Student: The target is a C-type lectin domain-containing protein from Mytilus: MEDIKYFTEEKYDNLNETQAALMNTMMSYSQSLRLLNESIQELSHRQPEHLQSCINRDCHTGWIHFQNSCYLFGNDTLNWYEASSSCLSHHADLVKVETVDEETFLKTTARALGTHFWLGARDEVTEGSWVWSADDSDLDYTDWYPAEPKNYLVEEDCLELSGVHNWQWNDAPCKPSLIQFICEKRQVFPFF

The starting design is a 64-residue minibinder: MSEDELILRMIAFYQEWERRINAMGGGEDARRQRRELNAFFRQALQMLQNRAGRDALIDFFSRL

Folding the sequences together gives this model.
């Protein structure tokens, strides 16, 4: 009896040491970046005009450049129509997902920032005929969570990137659901 | 290193650490580590906002 308890406790101690090493490594990386960012922010604070250098030819402050687009991950929680209007006010649209690389970027970034994000597609009234609102094109690339979408009943459904659906696509009610959102503005290369 | 290459490196880093965290199981230690990973990535996204931050990230990932 005592030998079993001692052996079990030793095994748990070894597992905890391994987990502690992983935790220390990630905490060290997180601390290193925080200190670097604090130093950068201090330098930017002393020379405020450097804040505009982010706007070069890439993206406005707060937007993230990836490939040929600028992306805004909105912090507000809005219904789909309000989110779409918010993107339009920035001369952008709710994101259209065209490739696996774009989806991987969106998933990973969204995962760090929140749980549920509107994408730029919604279901046409009567059957699972999904369309991108940016250009009225049909969905080509998709990443639906298994058995989604559920074209059950009635309600207008909109496309979300869903943390509870393994960061894949889910359909959600457009008006009653209040979640974060992703805007996309395609860059035009007049800046080279 | 291009901005796209840097973001792909950040994504690869996130995915590797997520695999390690998932191997820890679903306990509180794993959830805490996931919060640290997400905090790291949020910090990195903020650093992308200017050239100094991008240069610091490039240097950081070059040492890995």
């Amino acid at each position: 009896m005592e030998d079993i308890k001692y052996f079990t406790e030793e095994k748990y101690d070894n597992l905890n040491e391994t987990q502690a090493a992983l935790m220390n490594t990630m905490m060290s990386y997180s601390q290193s970046l925080r200190l670097l960012n604090e130093s950068i922010q201090e330098l930017s604070h002393r020379q405020p005009e450097h804040l505009q250098s982010c706007i070069n030819r890439d993206c406005h402050t707060g937007w993230i450049h990836f490939q040929n687009s600028c992306y805004l991950f909105g912090n507000d929680t809005l219904n789909w129509y309000e989110a779409s209007s918010s993107c339009l006010s920035h001369h952008a649209d709710l994101v259209k997902v065209e490739t696996v690389d774009e989806e991987t970027f969106l998933k990973t970034t969204a995962r760090a920032l929140g749980t549920h994000f509107w994408l730029g597609a919604r279901d046409e009234v009567t059957e699972g005929s999904w369309v991108w609102s940016a250009d009225d094109s049909d969905l080509d690339y998709t990443d639906w969570y298994p058995a989604e979408p559920k074209n059950y009943l009635v309600e207008e459904d909109c496309l979300e990137l869903s943390g509870v659906h393994n960061w894949q696509w889910n359909d959600a009610p457009c008006k009653p659901s209040l979640i974060q959102f992703i805007c996309e503005k395609r860059q035009v290369f007049p800046f080279f | 290193m291009s901005e796209d290459e840097l973001i792909l490196r950040m994504i690869a880093f996130y995915q590797e650490w997520e695999r390690r965290i998932n191997a820890m199981g679903g306990g509180e230690d794993a959830r805490r580590q996931r919060r640290e990973l997400n905090a790291f990535f949020r910090q990195a996204l903020q650093m992308l906002q200017n050239r100094a931050g991008r240069d610091a990230l490039i240097d950081f990932f070059s040492r890995l």

How does it sit?

Tutor: All structures and outcomes here are computed, not measured. The binder has three helices. Its Phe13, Trp17 and Phe40 gather around target Met26 and Tyr29, while its Ile7, Ile11 and Phe41 cover a patch including target Phe66, Phe105 and Thr108. This design is our first baseline.

Student: What happens to binding with tyrosine in place of Phe13?

Tutor: It is predicted to weaken. Phenylalanine rests against target Met26 and Tyr29, and the variant has no reliable placement. The added hydroxyl may be costly to bury there.

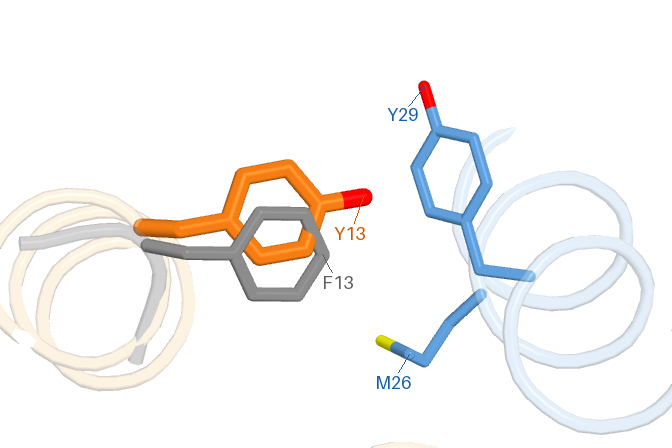
Tyrosine (orange) in place of Phe13 (gray), overlaid on the baseline pose, with target Met26 and Tyr29 (blue). Each close-up shows one of several predicted models, with close polar atoms joined by dashes; the text goes by what most predictions agree on, which may be fewer bonds.

Student: Rate methionine in place of Phe40, with isoleucine in place of Gln49, as positive, negative or null for affinity.

Tutor: Negative, by prediction. Phe40 touches target Met26, Tyr29, Ser30 and Leu33, and Gln49 hydrogen-bonds to target Gly62's backbone. The new pose is uncertain; losing either the broad ring or the amide could be responsible.

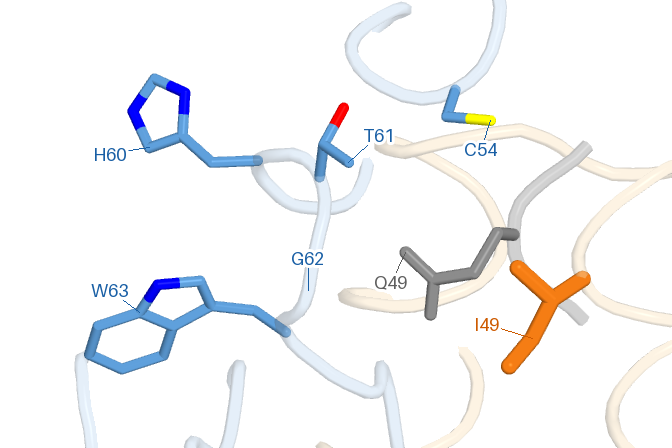
Isoleucine in place of Gln49, overlaid on the baseline pose near target Thr61, Gly62 and Trp63.

Student: Would glutamine in place of Ile11 and threonine in place of Gln15 strengthen the grip?

Tutor: No, the modelled grip weakens, and no clear pose emerges. Ile11 lies against target Phe105 and Thr108, whereas Gln15 only grazes target Thr104. A polar amide may suit Ile11's site poorly, though the substitutions aren't separated.

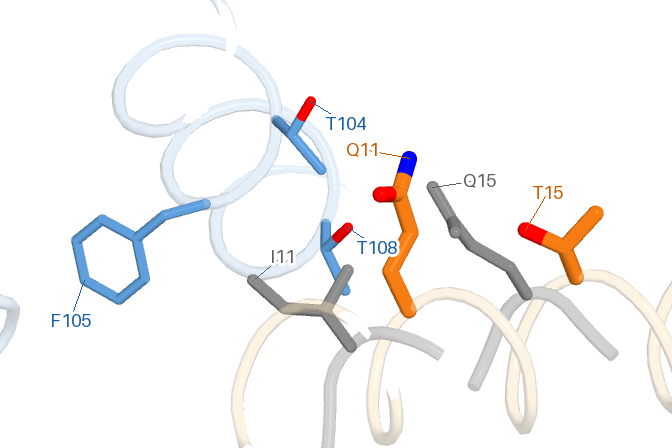
Glutamine in place of Ile11 and threonine in place of Gln15, with target Thr104, Phe105 and Thr108.

Student: What happens if we go with glutamate in place of Asp4?

Tutor: Predicted binding gets weaker. Aspartate hydrogen-bonds to target Gln67's backbone. Glutamate keeps the charge but is longer, which might spoil that geometry; its own contacts are unresolved.

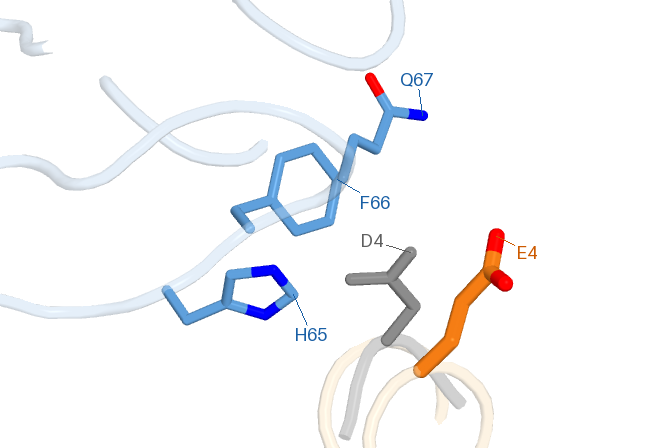
Glutamate in place of Asp4, overlaid on the baseline pose beside target His65, Phe66 and Gln67.

Student: How does histidine in place of Glu18 rate for affinity?

Tutor: Negative, the predictions suggest. Glu18 forms a salt bridge with target Arg111. The variant can't be placed reliably, but histidine, being mostly neutral, probably forfeits that attraction.

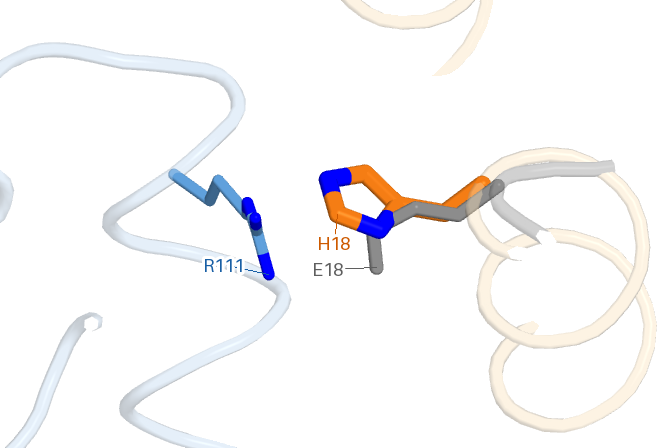
Histidine in place of Glu18, overlaid on the baseline pose beside target Arg111.

Student: Would methionine in place of Leu8, serine in place of Asp29 and asparagine in place of Leu45 tighten the grip?

Tutor: No, it is expected to loosen. Leu8 contacts target Phe66, Asp29 target Met23, and Leu45 target Thr109 and Leu113. Disturbed hydrophobic packing is plausible, but with combined changes and no trustworthy pose, the cause stays open.

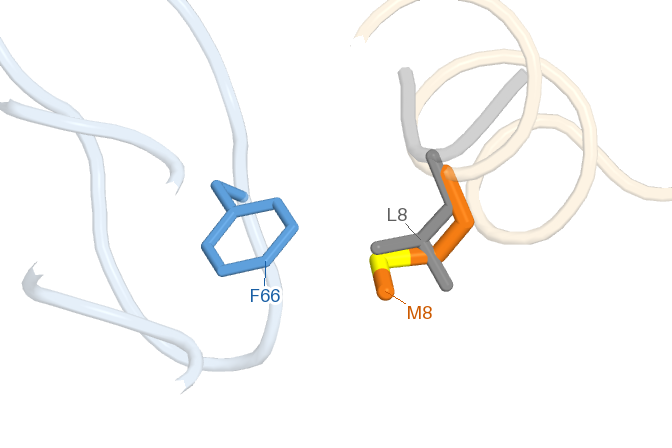
Methionine in place of Leu8, overlaid on the baseline pose beside target Phe66.

Student: What happens with tyrosine in place of Phe41?

Tutor: Predicted binding improves greatly. The ring still lies against target Thr108, Thr109 and Ala112, and the residue now hydrogen-bonds to Thr109. The hydroxyl apparently finds a partner without sacrificing packing. This design replaces the start as the baseline.

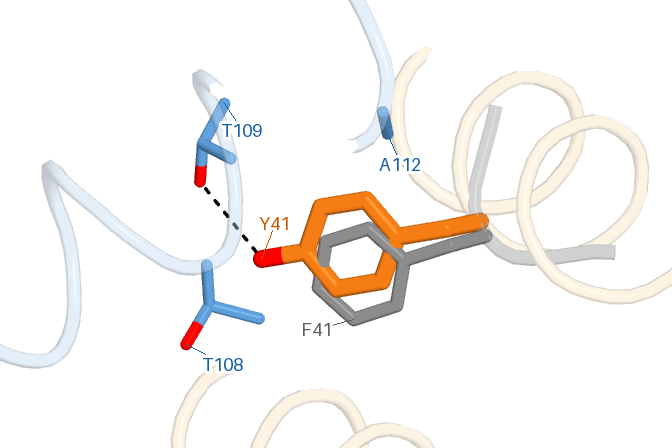
Tyrosine in place of Phe41, with target Thr108, Thr109 and Ala112.

Student: Is glutamate in place of Asp59 positive, negative or null?

Tutor: Null for predicted affinity. Neither residue keeps steady contact with the target. Elsewhere, binder Glu3 gains a hydrogen bond to target His65 without evident benefit, so the baseline stays.

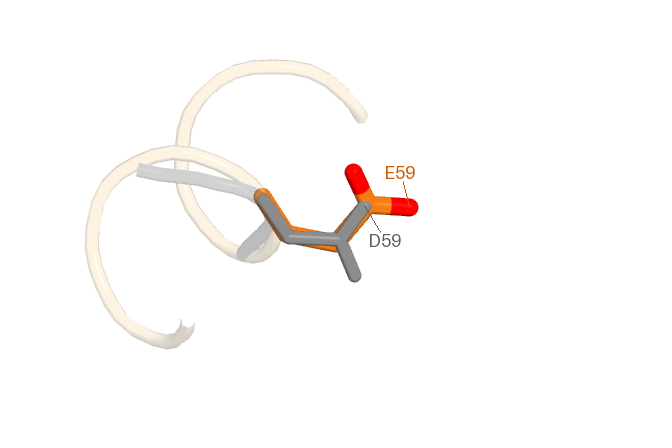
Glutamate in place of Asp59, with no target residue close enough to draw.

Student: Would arginine in place of Gln33, valine in place of Arg42 and methionine in place of Phe60 strengthen the grip?

Tutor: Yes, modelled binding strengthens, and all three enter the baseline. Gln33 and Arg42 hydrogen-bond to the target backbone at Met23 and Ala112 respectively. Their replacements lose those bonds: Arg33 merely brushes the target, while Val42 still leans on target Ala112. Met60, like phenylalanine, touches target Tyr29 and Leu33. Binder Tyr14 gains contact with target Ala112, but other contacts disappear, leaving the improvement unexplained.

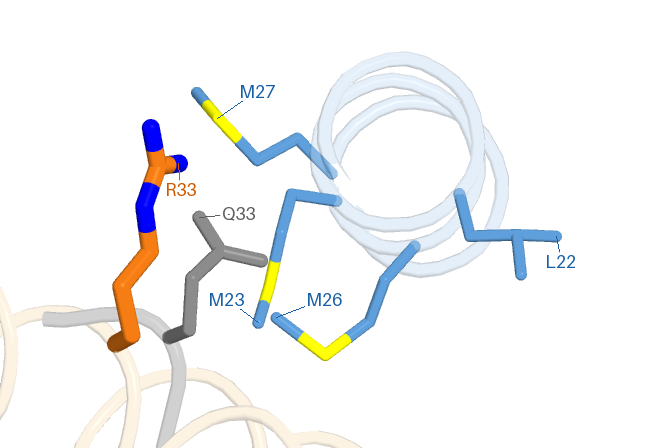
Arginine in place of Gln33, with target Met23, Met26 and Met27.

Student: What happens with glutamine in place of Glu3 and phenylalanine in place of Met60?

Tutor: Binding is predicted to improve, and both carry forward. Glu3 skims target His65, whereas Gln3 hydrogen-bonds to its backbone. Removing the charge may also ease repulsion from target Asp58. The restored Phe60 keeps contact with target Tyr29 but not Leu33. Neither substitution can take sole credit.

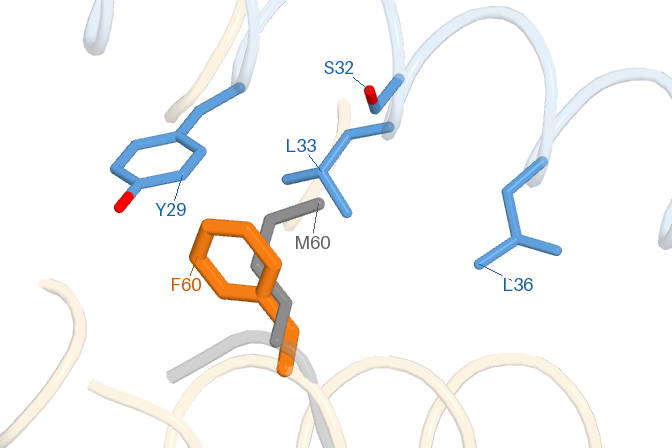
Phenylalanine in place of Met60, with target Tyr29 and Leu33.

Student: Rate tyrosine in place of Phe13, alanine in place of Leu37 and serine in place of Met47.

Tutor: Strongly negative for computed affinity, with no dependable pose. Phe13 and Leu37 both meet target Met26, and Met47 spans target Leu33, Leu36 and Asn37. The smaller side chains probably strip away packing, alongside a tyrosine already unfavorable in the starting design.

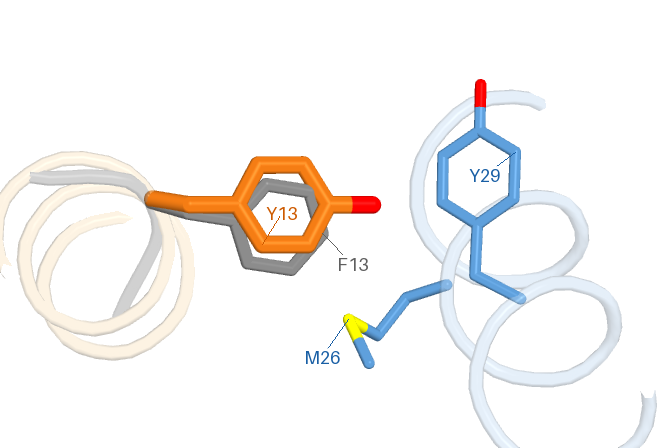
Tyrosine in place of Phe13, overlaid on the baseline pose beside target Met26 and Tyr29.

Student: Would arginine in place of Gln3, tyrosine in place of Glu18 and glutamine in place of Arg33 strengthen the hold?

Tutor: No, the predicted hold is much weaker. Arg3 trades the backbone bond to target His65 for a salt bridge with target Asp58. Gln33 keeps contact with target Met23 and adds Met26. Tyr18 still touches target Arg111 but loses the salt bridge. That loss may outweigh the gains, consistent with the histidine design, though it isn't isolated here.

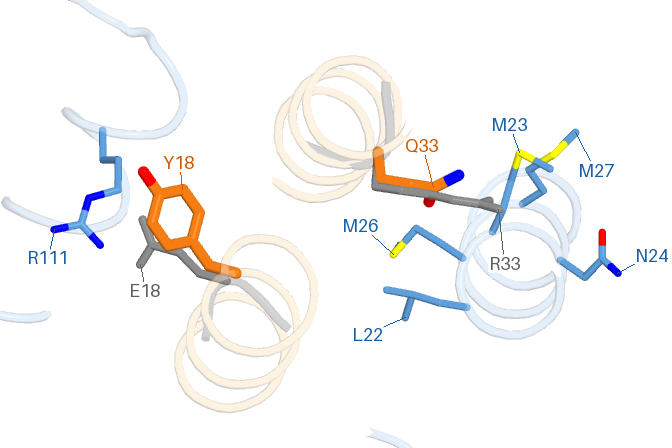
Glutamine in place of Arg33 and tyrosine in place of Glu18, with target Met23, Met26 and Arg111.

Student: What happens with tyrosine in place of Gln49 and glycine in place of Ala56?

Tutor: Expected binding falls sharply, and the placement becomes unclear. Gln49 hydrogen-bonds to the target backbone at Gly62 and Trp63, while Ala56 lightly touches target Leu36 and Ile40. Tyrosine may not reproduce those bonds, and glycine may destabilize the binder's third helix.

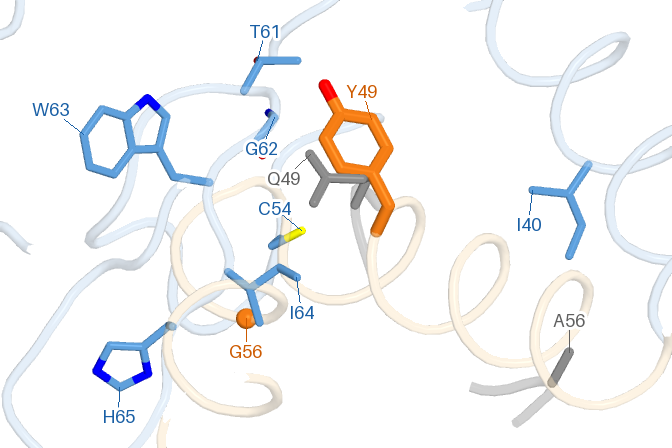
Tyrosine in place of Gln49 and glycine in place of Ala56, overlaid on the baseline pose near target Ile40, Gly62 and Trp63.

Student: How would you rate asparagine in place of Glu36?

Tutor: Strongly negative for predicted affinity, with no convincing pose. Glu36 only grazes target Met26, Met27 and Ser30, so contacts don't explain it. Asparagine's poorer fit in helices might contribute.

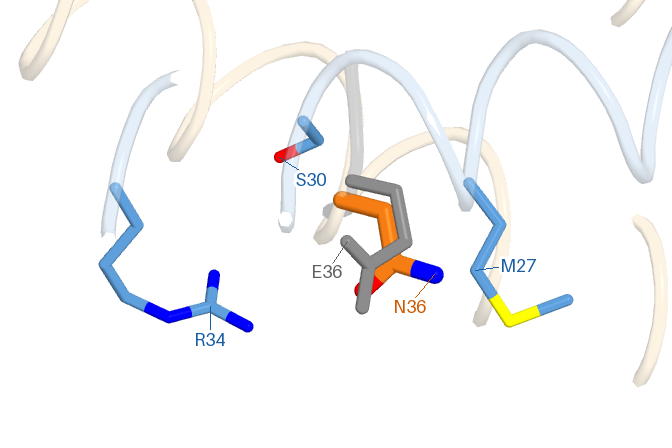
Asparagine in place of Glu36, overlaid on the baseline pose near target Met27, Ser30 and Arg34.

Student: Would glutamate in place of Ile7, glutamine in place of Ile21 and alanine in place of Met47 strengthen the grip?

Tutor: No, the modelled grip weakens greatly, and the binder shifts. Ile7 lies against target Phe66 and Phe105; Glu7 loses the latter while hydrogen-bonding to target His65 and Gln67. Gln21 newly reaches target Met26, and Ala47 touches target Ile40 instead of Leu33, Leu36 and Asn37. Binder Gln3 and Asp4 lose their bonds to the target backbone. The new contacts apparently can't repay these losses.

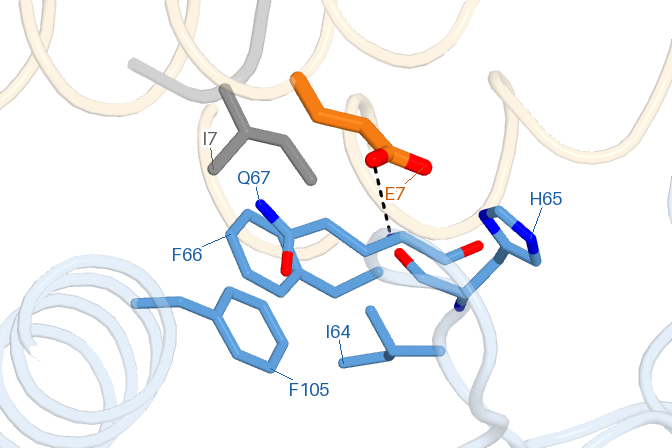
Glutamate in place of Ile7, with target His65, Phe66, Gln67 and Phe105.

Student: Which design comes out best overall?

Tutor: The one with glutamine in place of Glu3, arginine in place of Gln33, tyrosine in place of Phe41 and valine in place of Arg42. It is predicted to bind far better than the start: MSQDELILRMIAFYQEWERRINAMGGGEDARRRRRELNAFYVQALQMLQNRAGRDALIDFFSRL

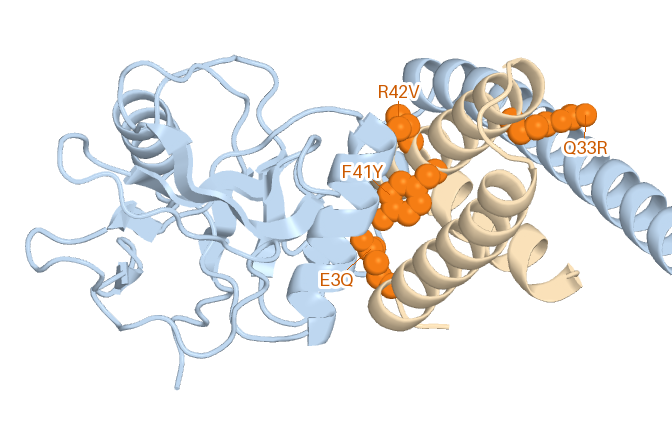
The final complex, with the target pale blue, the binder pale orange and side chains differing from the start as orange spheres.

Student: What does this target want from a binder?

Tutor: The predictions favor hydrophobic coverage of two patches. Binder Phe13, Trp17, Leu37, Phe40 and Met47 line the target helix bearing Met26, Tyr29 and Leu33, while binder Ile7, Leu8 and Ile11 cover target Phe66 and Phe105.

They also favor well-placed polar groups, most clearly tyrosine at binder position 41, bonding to target Thr109. An acid at 18 pairs with target Arg111, and binder Gln3, Asp4 and Gln49 reach the target backbone.

They disfavor tyrosine at binder position 13, a longer acid at 4, losing the charge at 18 and asparagine at 36. Making the hydrophobic contacts smaller or polar also looks unfavorable, though that evidence comes mostly from combined substitutions.